Student: The target is the endoribonuclease YbeY from an unclassified Elusimicrobiota bacterium, possibly one domain of it: MKKKKITSQKIRVHKFNTSKEVPEELHNKIREIVFRTLKYERHNSGCELAVILTSDDEIQKLNSQYLDREAPTDILCFPYNEKGSIAGDIFISLDRAEEQAEEYGNTFKQEILFLVIHGVLHLLDWRDDTESSRRKMLRRQEEILNDFIT

The starting design is a 66-residue minibinder: GVDEIVEKLLKMSPEEVQKELNKMSKKEIKAVADRLLELEPEVTDPKLKENVYITFFLAMGEFQSQ

A model of the two together, with the target as the first chain:
């Protein structure tokens, strides 16, 4: 008899259109924190996620073409759900992550992982469109990151 | 398969690529975009690499519009 297990997930990490170095260890950590976020949120239905580490230029092109706003953004999520599972692409600007890491006193790696968690929570329908929901989401991101680091 | 489709698209002008993408299903377009993400680090020729970026941009655009 085959035991019911956590559905296997397809979590891919890509570097695309950026000159910034991203060591393989960070690719592995990104895949791991995606998995940890899903487990922390008790999501067992399977997933097909891609995390694309890219440049401000790439995200701005995608954002300006498909959203009526031109705004700098550190993360862009495209949900791609097929019935019953979580699927989507999470684009992260390495340029913005580096800038934010310096601003907040975090490491580059920590800032990227924080943004990855944010993207996964968004694909899980977490909202940050009110002050209250934004604070709840940030608290959860901090909880997950702290659990991951320790 | 998707490799053959991508190979063809990378030889086309942006206008021709868009016409081909318009004929494809949302699932096929996503497969093209995913393959381009995988392929990009293997491409060393600057001209071909530029075509990867253009084709990816057009594919993501069409994917979102459908």
């Amino acid at each position: 008899m085959k035991k019911k297990k956590i559905t296997s997930q397809k979590i891919r990490v890509h570097k695309f259109n950026t000159s910034k170095e991203v060591p393989e260890e960070l690719h592995n950590k990104i895949r791991e924190i995606v998995f940890r976020t899903l487990k922390y949120e008790r999501h067992n239905s399977g997933c097909e996620l891609a995390v694309i580490l890219t440049s401000d230029d790439e995200i701005q092109k995608l954002n300006s073409q498909y959203l009526d706003r031109e705004a700098p953004t550190d993360i862009l999520c495209f949900p791609y759900n097929e019935k019953g599972s979580i699927a989507g692409d999470i684009f992260i600007s390495l340029d913005r992550a580096e800038e934010q890491a310096e601003e907040y006193g975090n490491t580059f790696k920590q800032e990227i992982l924080f943004l990855v968690i944010h993207g996964v929570l968004h694909l899980l329908d977490w909202r940050d469109d009110t002050e209250s929901s934004r604070r709840k989401m940030l608290r959860r991101q901090e909880e997950i990151l702290n659990d991951f680091i320790t | 398969g998707v490799d053959e489709i991508v190979e063809k698209l990378l030889k086309m002008s942006p206008e021709e690529v868009q016409k081909e993408l318009n004929k494809m299903s949302k699932k096929e377009i996503k497969a093209v975009a995913d393959r381009l993400l995988e392929l990009e680090p293997e491409v060393t020729d600057p001209k071909l690499k530029e075509n990867v970026y253009i084709t990816f941009f057009l594919a993501m655009g069409e994917f979102q519009s459908q």

How does it sit?

Tutor: Its third and fourth helices lie against the target's strands and a neighboring helix. Binder residues L37, E40, V52, Y53 and F56 surround target F16, while F57, M60, F63 and Q64 cover a stretch including target L62, F78, Y80 and F91. Binder K30 and D34 form salt bridges with target D89 and R12, respectively. All structures and binding outcomes here are computed, and none is measured.

Student: What does Y53H do in the first trial?

Tutor: Predicted binding is greatly improved. This fourth-helix position still touches target F16 and N17, but histidine adds a hydrogen bond to N17, probably because its ring nitrogens are well placed. Binder K30 also gains a hydrogen bond to target Y80, and binder E40 to the N17 backbone. This becomes the best design so far, the basis for further changes.

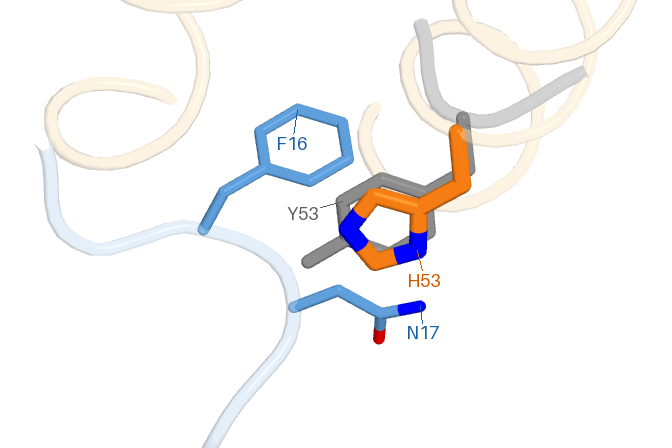
Y53H beside target F16 and N17, with the old side chain gray, the new one orange and target residues blue. In every panel, a dashed line is a polar contact in that particular model; only those that persist from model to model count as bonds in the text.

Student: And E38R, in the third helix?

Tutor: Predicted affinity falls. The glutamate only grazes target H14, whereas arginine brings positive charge near target R12, so repulsion is a likely cause. We keep E38.

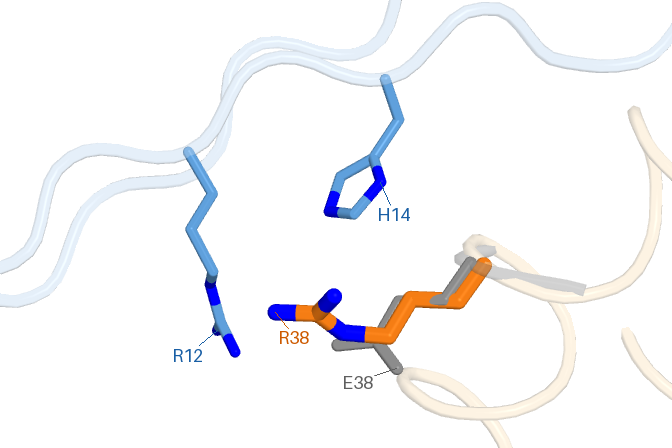
E38R with target R12 and H14.

Student: What about D34N, a turn earlier?

Tutor: Predicted binding is essentially unchanged. Neutral asparagine makes no lasting contact, giving up the salt bridge to target R12 but also escaping the negative charge of target E48. Those effects may cancel. D34 stays.

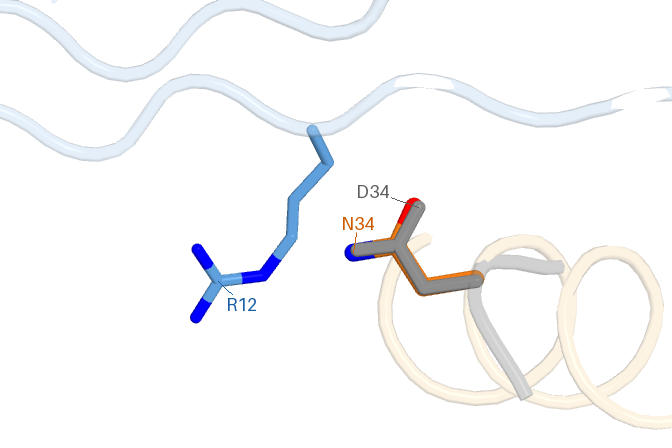
D34N with target R12.

Student: How does L36I fare?

Tutor: It scores about level with the best design so far. Either side chain merely brushes target F16 from the third helix, which may be why branching matters little. We retain leucine.

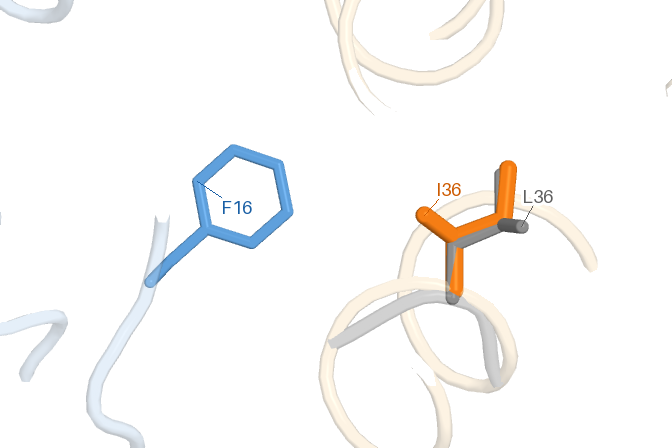
L36I with target F16.

Student: What happens with F56V, in the fourth helix?

Tutor: The modelled interaction gets much weaker. Phenylalanine lies against target F16 and F91, and valine is probably too short to span them. The variant cannot be placed reliably, so its contacts are unknown.

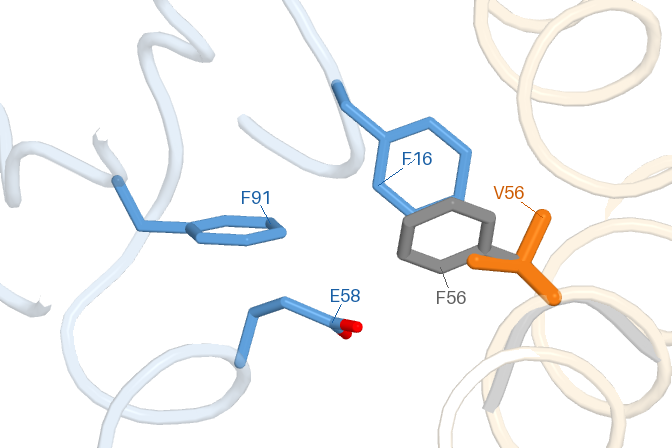
F56V laid onto the earlier design's pose, with target F16, E58 and F91.

Student: And K30Y, back in the third helix?

Tutor: Predicted affinity falls sharply. Tyrosine still rests against target Y80 and hydrogen-bonds to both Y80 and D89, but it cannot form lysine's salt bridge with D89. That suggests the positive charge is valuable, even with target R12 nearby.

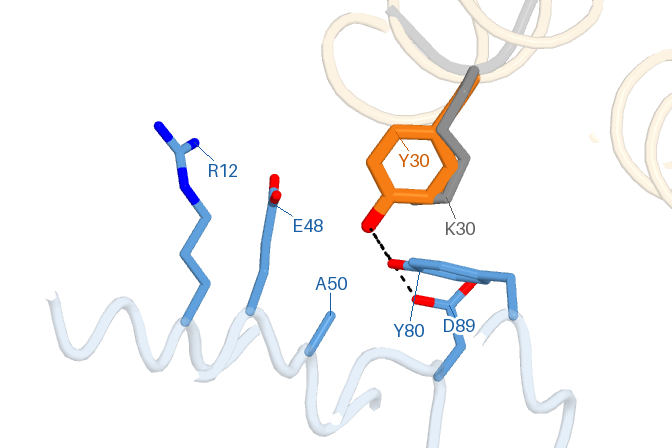
K30Y with target R12, Y80 and D89.

Student: What does E40I do?

Tutor: It is predicted to destabilize the complex severely. From the third helix, glutamate leans on target F16 and accepts a hydrogen bond from the N17 backbone. Isoleucine's side chain cannot accept one, a plausible cause, though no dependable pose emerges to check this.

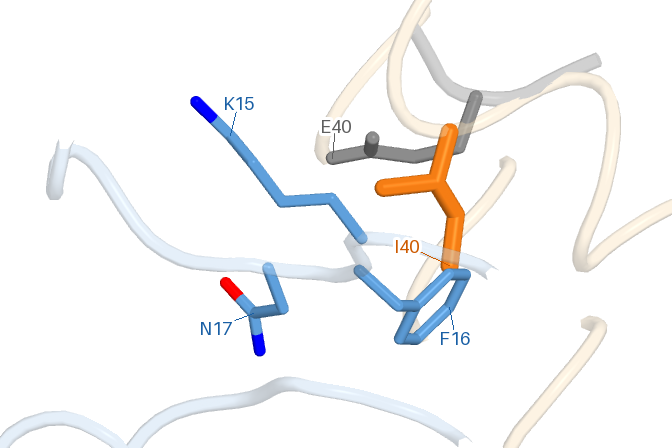
E40I laid onto the earlier design's pose, with target K15, F16 and N17.

Student: How about L37M, in the same helix?

Tutor: Predicted binding is reduced. Methionine meets the same target residues as leucine, H14, F16 and I52, so those contacts don't explain it. Perhaps the more flexible chain fits these strands less snugly.

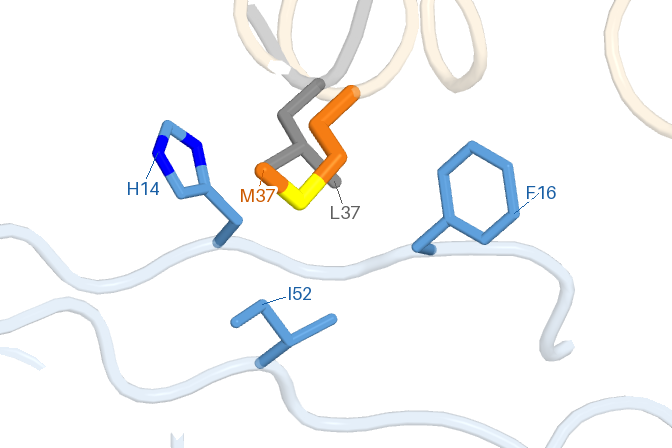
L37M with target H14, F16 and I52.

Student: What comes of F56W?

Tutor: It scores far below the best design so far. Tryptophan keeps target F16 and F91 and reaches E58 and L62, but binder M60 loses touch with F91, and binder F57 loses its backbone hydrogen bond to target Y66. The bigger ring may crowd its neighbors. Together with valine, this suggests a site that suits phenylalanine's size.

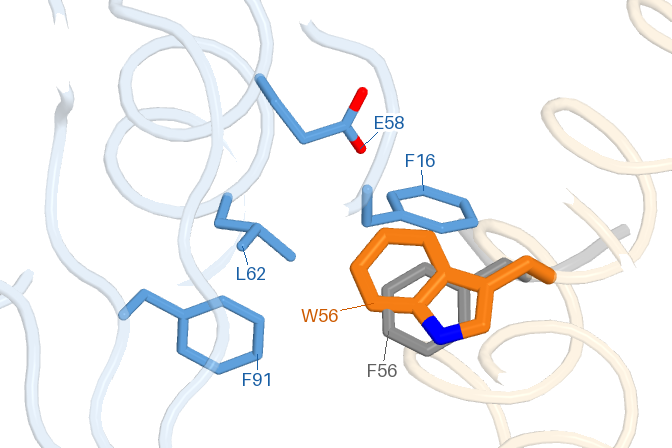
F56W with target F16, E58, L62 and F91.

Student: And M60H, a turn along the fourth helix?

Tutor: Predicted affinity holds about steady. Histidine keeps methionine's contacts with target F78 and F91 and adds L62. A ring evidently fits, though its polarity may offset any gain. The backbone bond from binder F57 to target Y66 disappears here too, so that loss alone needn't be costly. We stay with methionine.

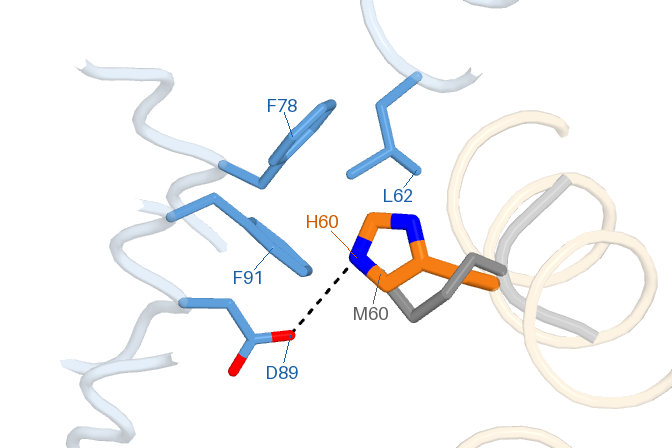
M60H with target L62, F78 and F91.

Student: What does F57R do?

Tutor: The modelled interaction gets stronger. Phenylalanine lies along target K61, Q65 and Y66. Arginine lies along E58, K61 and L62, keeps the backbone bond to Y66, and forms a salt bridge with E58. That pairing seems to outweigh the nearby positive charge of K61. Y53H/F57R is now the best design so far.

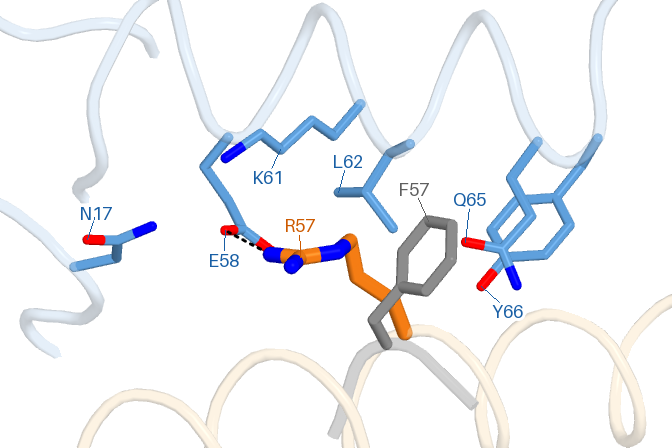
F57R with target E58, K61, L62, Q65 and Y66.

Student: What about G61F, further along the fourth helix?

Tutor: Predicted binding is about the same. Glycine hardly reaches target Y66, while phenylalanine settles against L62, Q65 and Y66. The contacts don't explain why this earns nothing, and glycine remains.

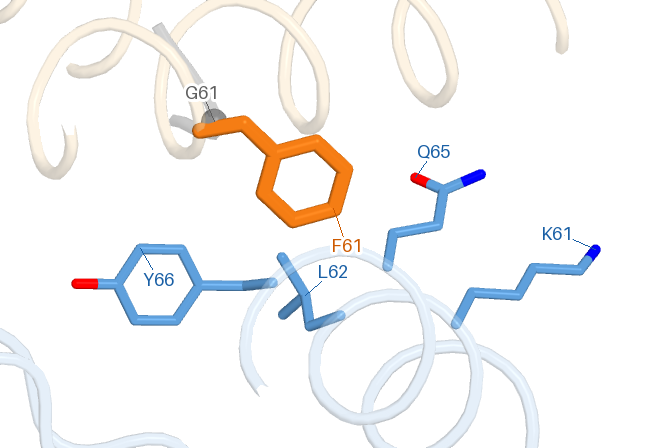
G61F with target L62, Q65 and Y66.

Student: How does F56W fare with R57 beside it?

Tutor: Predicted affinity again drops steeply. Tryptophan reaches target E58 and L62 as before, while binder R57 stops nestling against them and binder M60 loses target F91. It appears to take space its neighbors use.

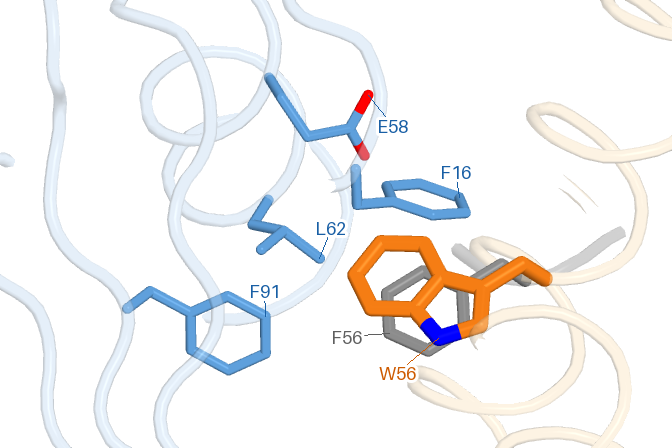
F56W with target F16, E58, L62 and F91.

Student: And F63W, near the binder's C-terminus?

Tutor: The modelled interaction is roughly as strong as before. Tryptophan preserves phenylalanine's contact with target Y80 and extends to F78. There seems to be room for a larger ring but little reward, so we keep F63.

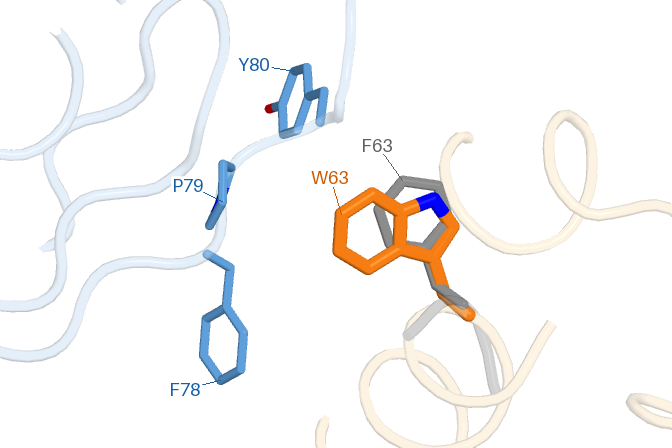
F63W with target F78 and Y80.

Student: What happens with M60P?

Tutor: It is predicted to destabilize the complex greatly. Methionine's contacts with target F78 and F91 vanish, and proline just skims Y66. The binder shifts, its F63 leaving target Y80 for Y66 and F78. Proline has little reach and no backbone NH, so it probably both vacates the site and distorts the helix.

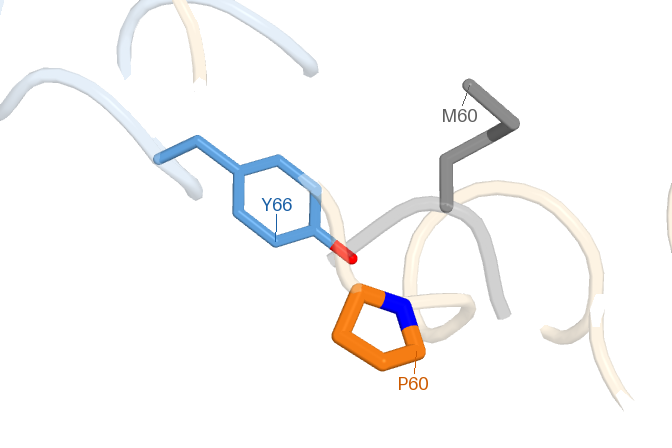
M60P with target Y66, the old binder laid onto the new pose.

Student: How does V52I do?

Tutor: Predicted binding is effectively unchanged. Both branched, nonpolar side chains touch target F16 from the fourth helix, and the extra carbon finds no new partner. Valine stays.

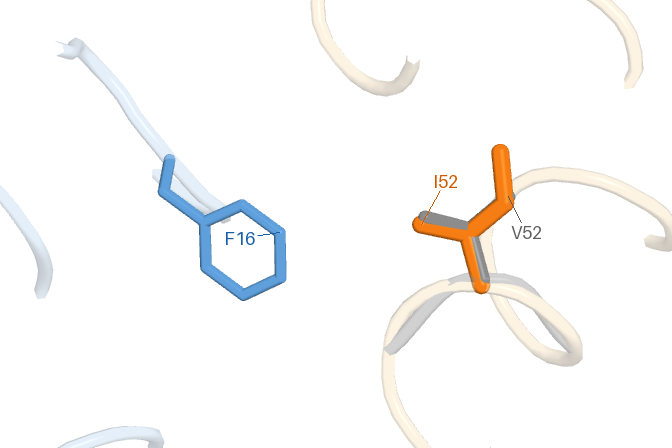
V52I with target F16.

Student: And M60F?

Tutor: Predicted affinity rises. Phenylalanine meets target F78 and F91 just as methionine does, but a rigid, nonpolar ring plausibly fits these aromatics better than flexible methionine or polar histidine. Binder Q64 also gains a hydrogen bond to target Y80. We carry this change forward.

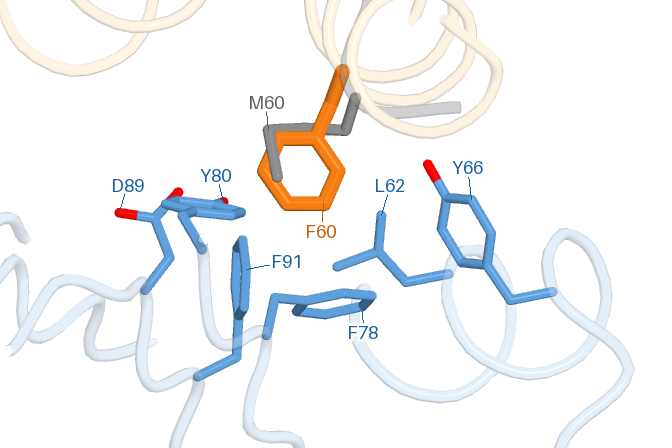
M60F with target F78, Y80 and F91.

Student: What does F63V do?

Tutor: The modelled interaction gets far weaker. Valine loses phenylalanine's contact with target Y80 and finds no stable replacement, although binder F60 now touches target D89. Since tryptophan is tolerated, this position seems to need a large side chain, perhaps an aromatic one.

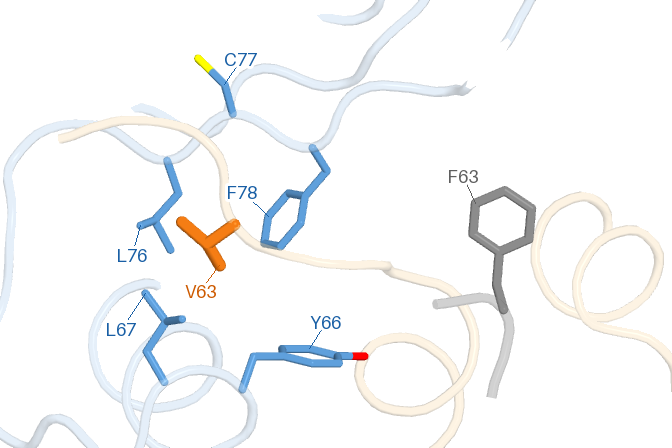
F63V with target Y66 and F78, the old binder laid onto the new pose.

Student: Which design comes out best overall?

Tutor: Y53H/F57R/M60F, whose predicted binding is greatly improved over the start, with a confidently modelled interface. Its sequence is: GVDEIVEKLLKMSPEEVQKELNKMSKKEIKAVADRLLELEPEVTDPKLKENVHITFRLAFGEFQSQ

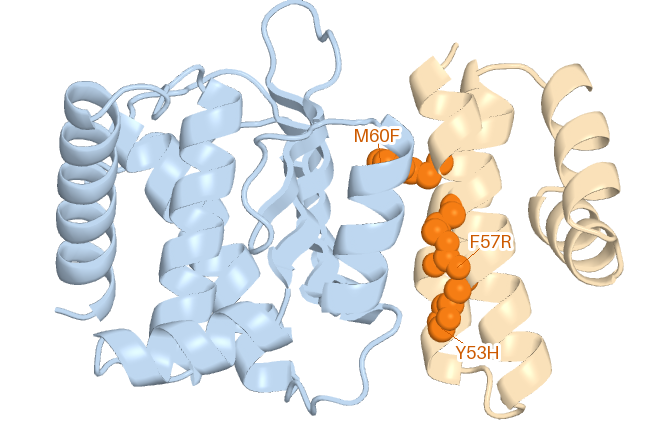
The final complex, with the target pale blue, the binder pale orange and the side chains that differ from the start as orange spheres.

Student: So what does this target want from a binder?

Tutor: The predictions favor a close-fitting nonpolar center: binder L37 against target H14, F16 and I52, phenylalanine at 56 against F16 and F91, phenylalanine at 60 against F78 and F91, and a large aromatic at 63 against Y80. Around it they favor polar partners: binder H53 and E40 at target N17, K30 at D89, and R57 at E58. Binder positions 34, 36, 52 and 61 tolerate the changes tried, without predicted gain.

They disfavor shrinking or enlarging binder F56, shrinking F63, methionine at 37, proline at 60, arginine at 38 near target R12, and trading K30 or E40 for bulky uncharged residues. Touching more of the target does not by itself improve predicted binding; size and charge have to suit each spot.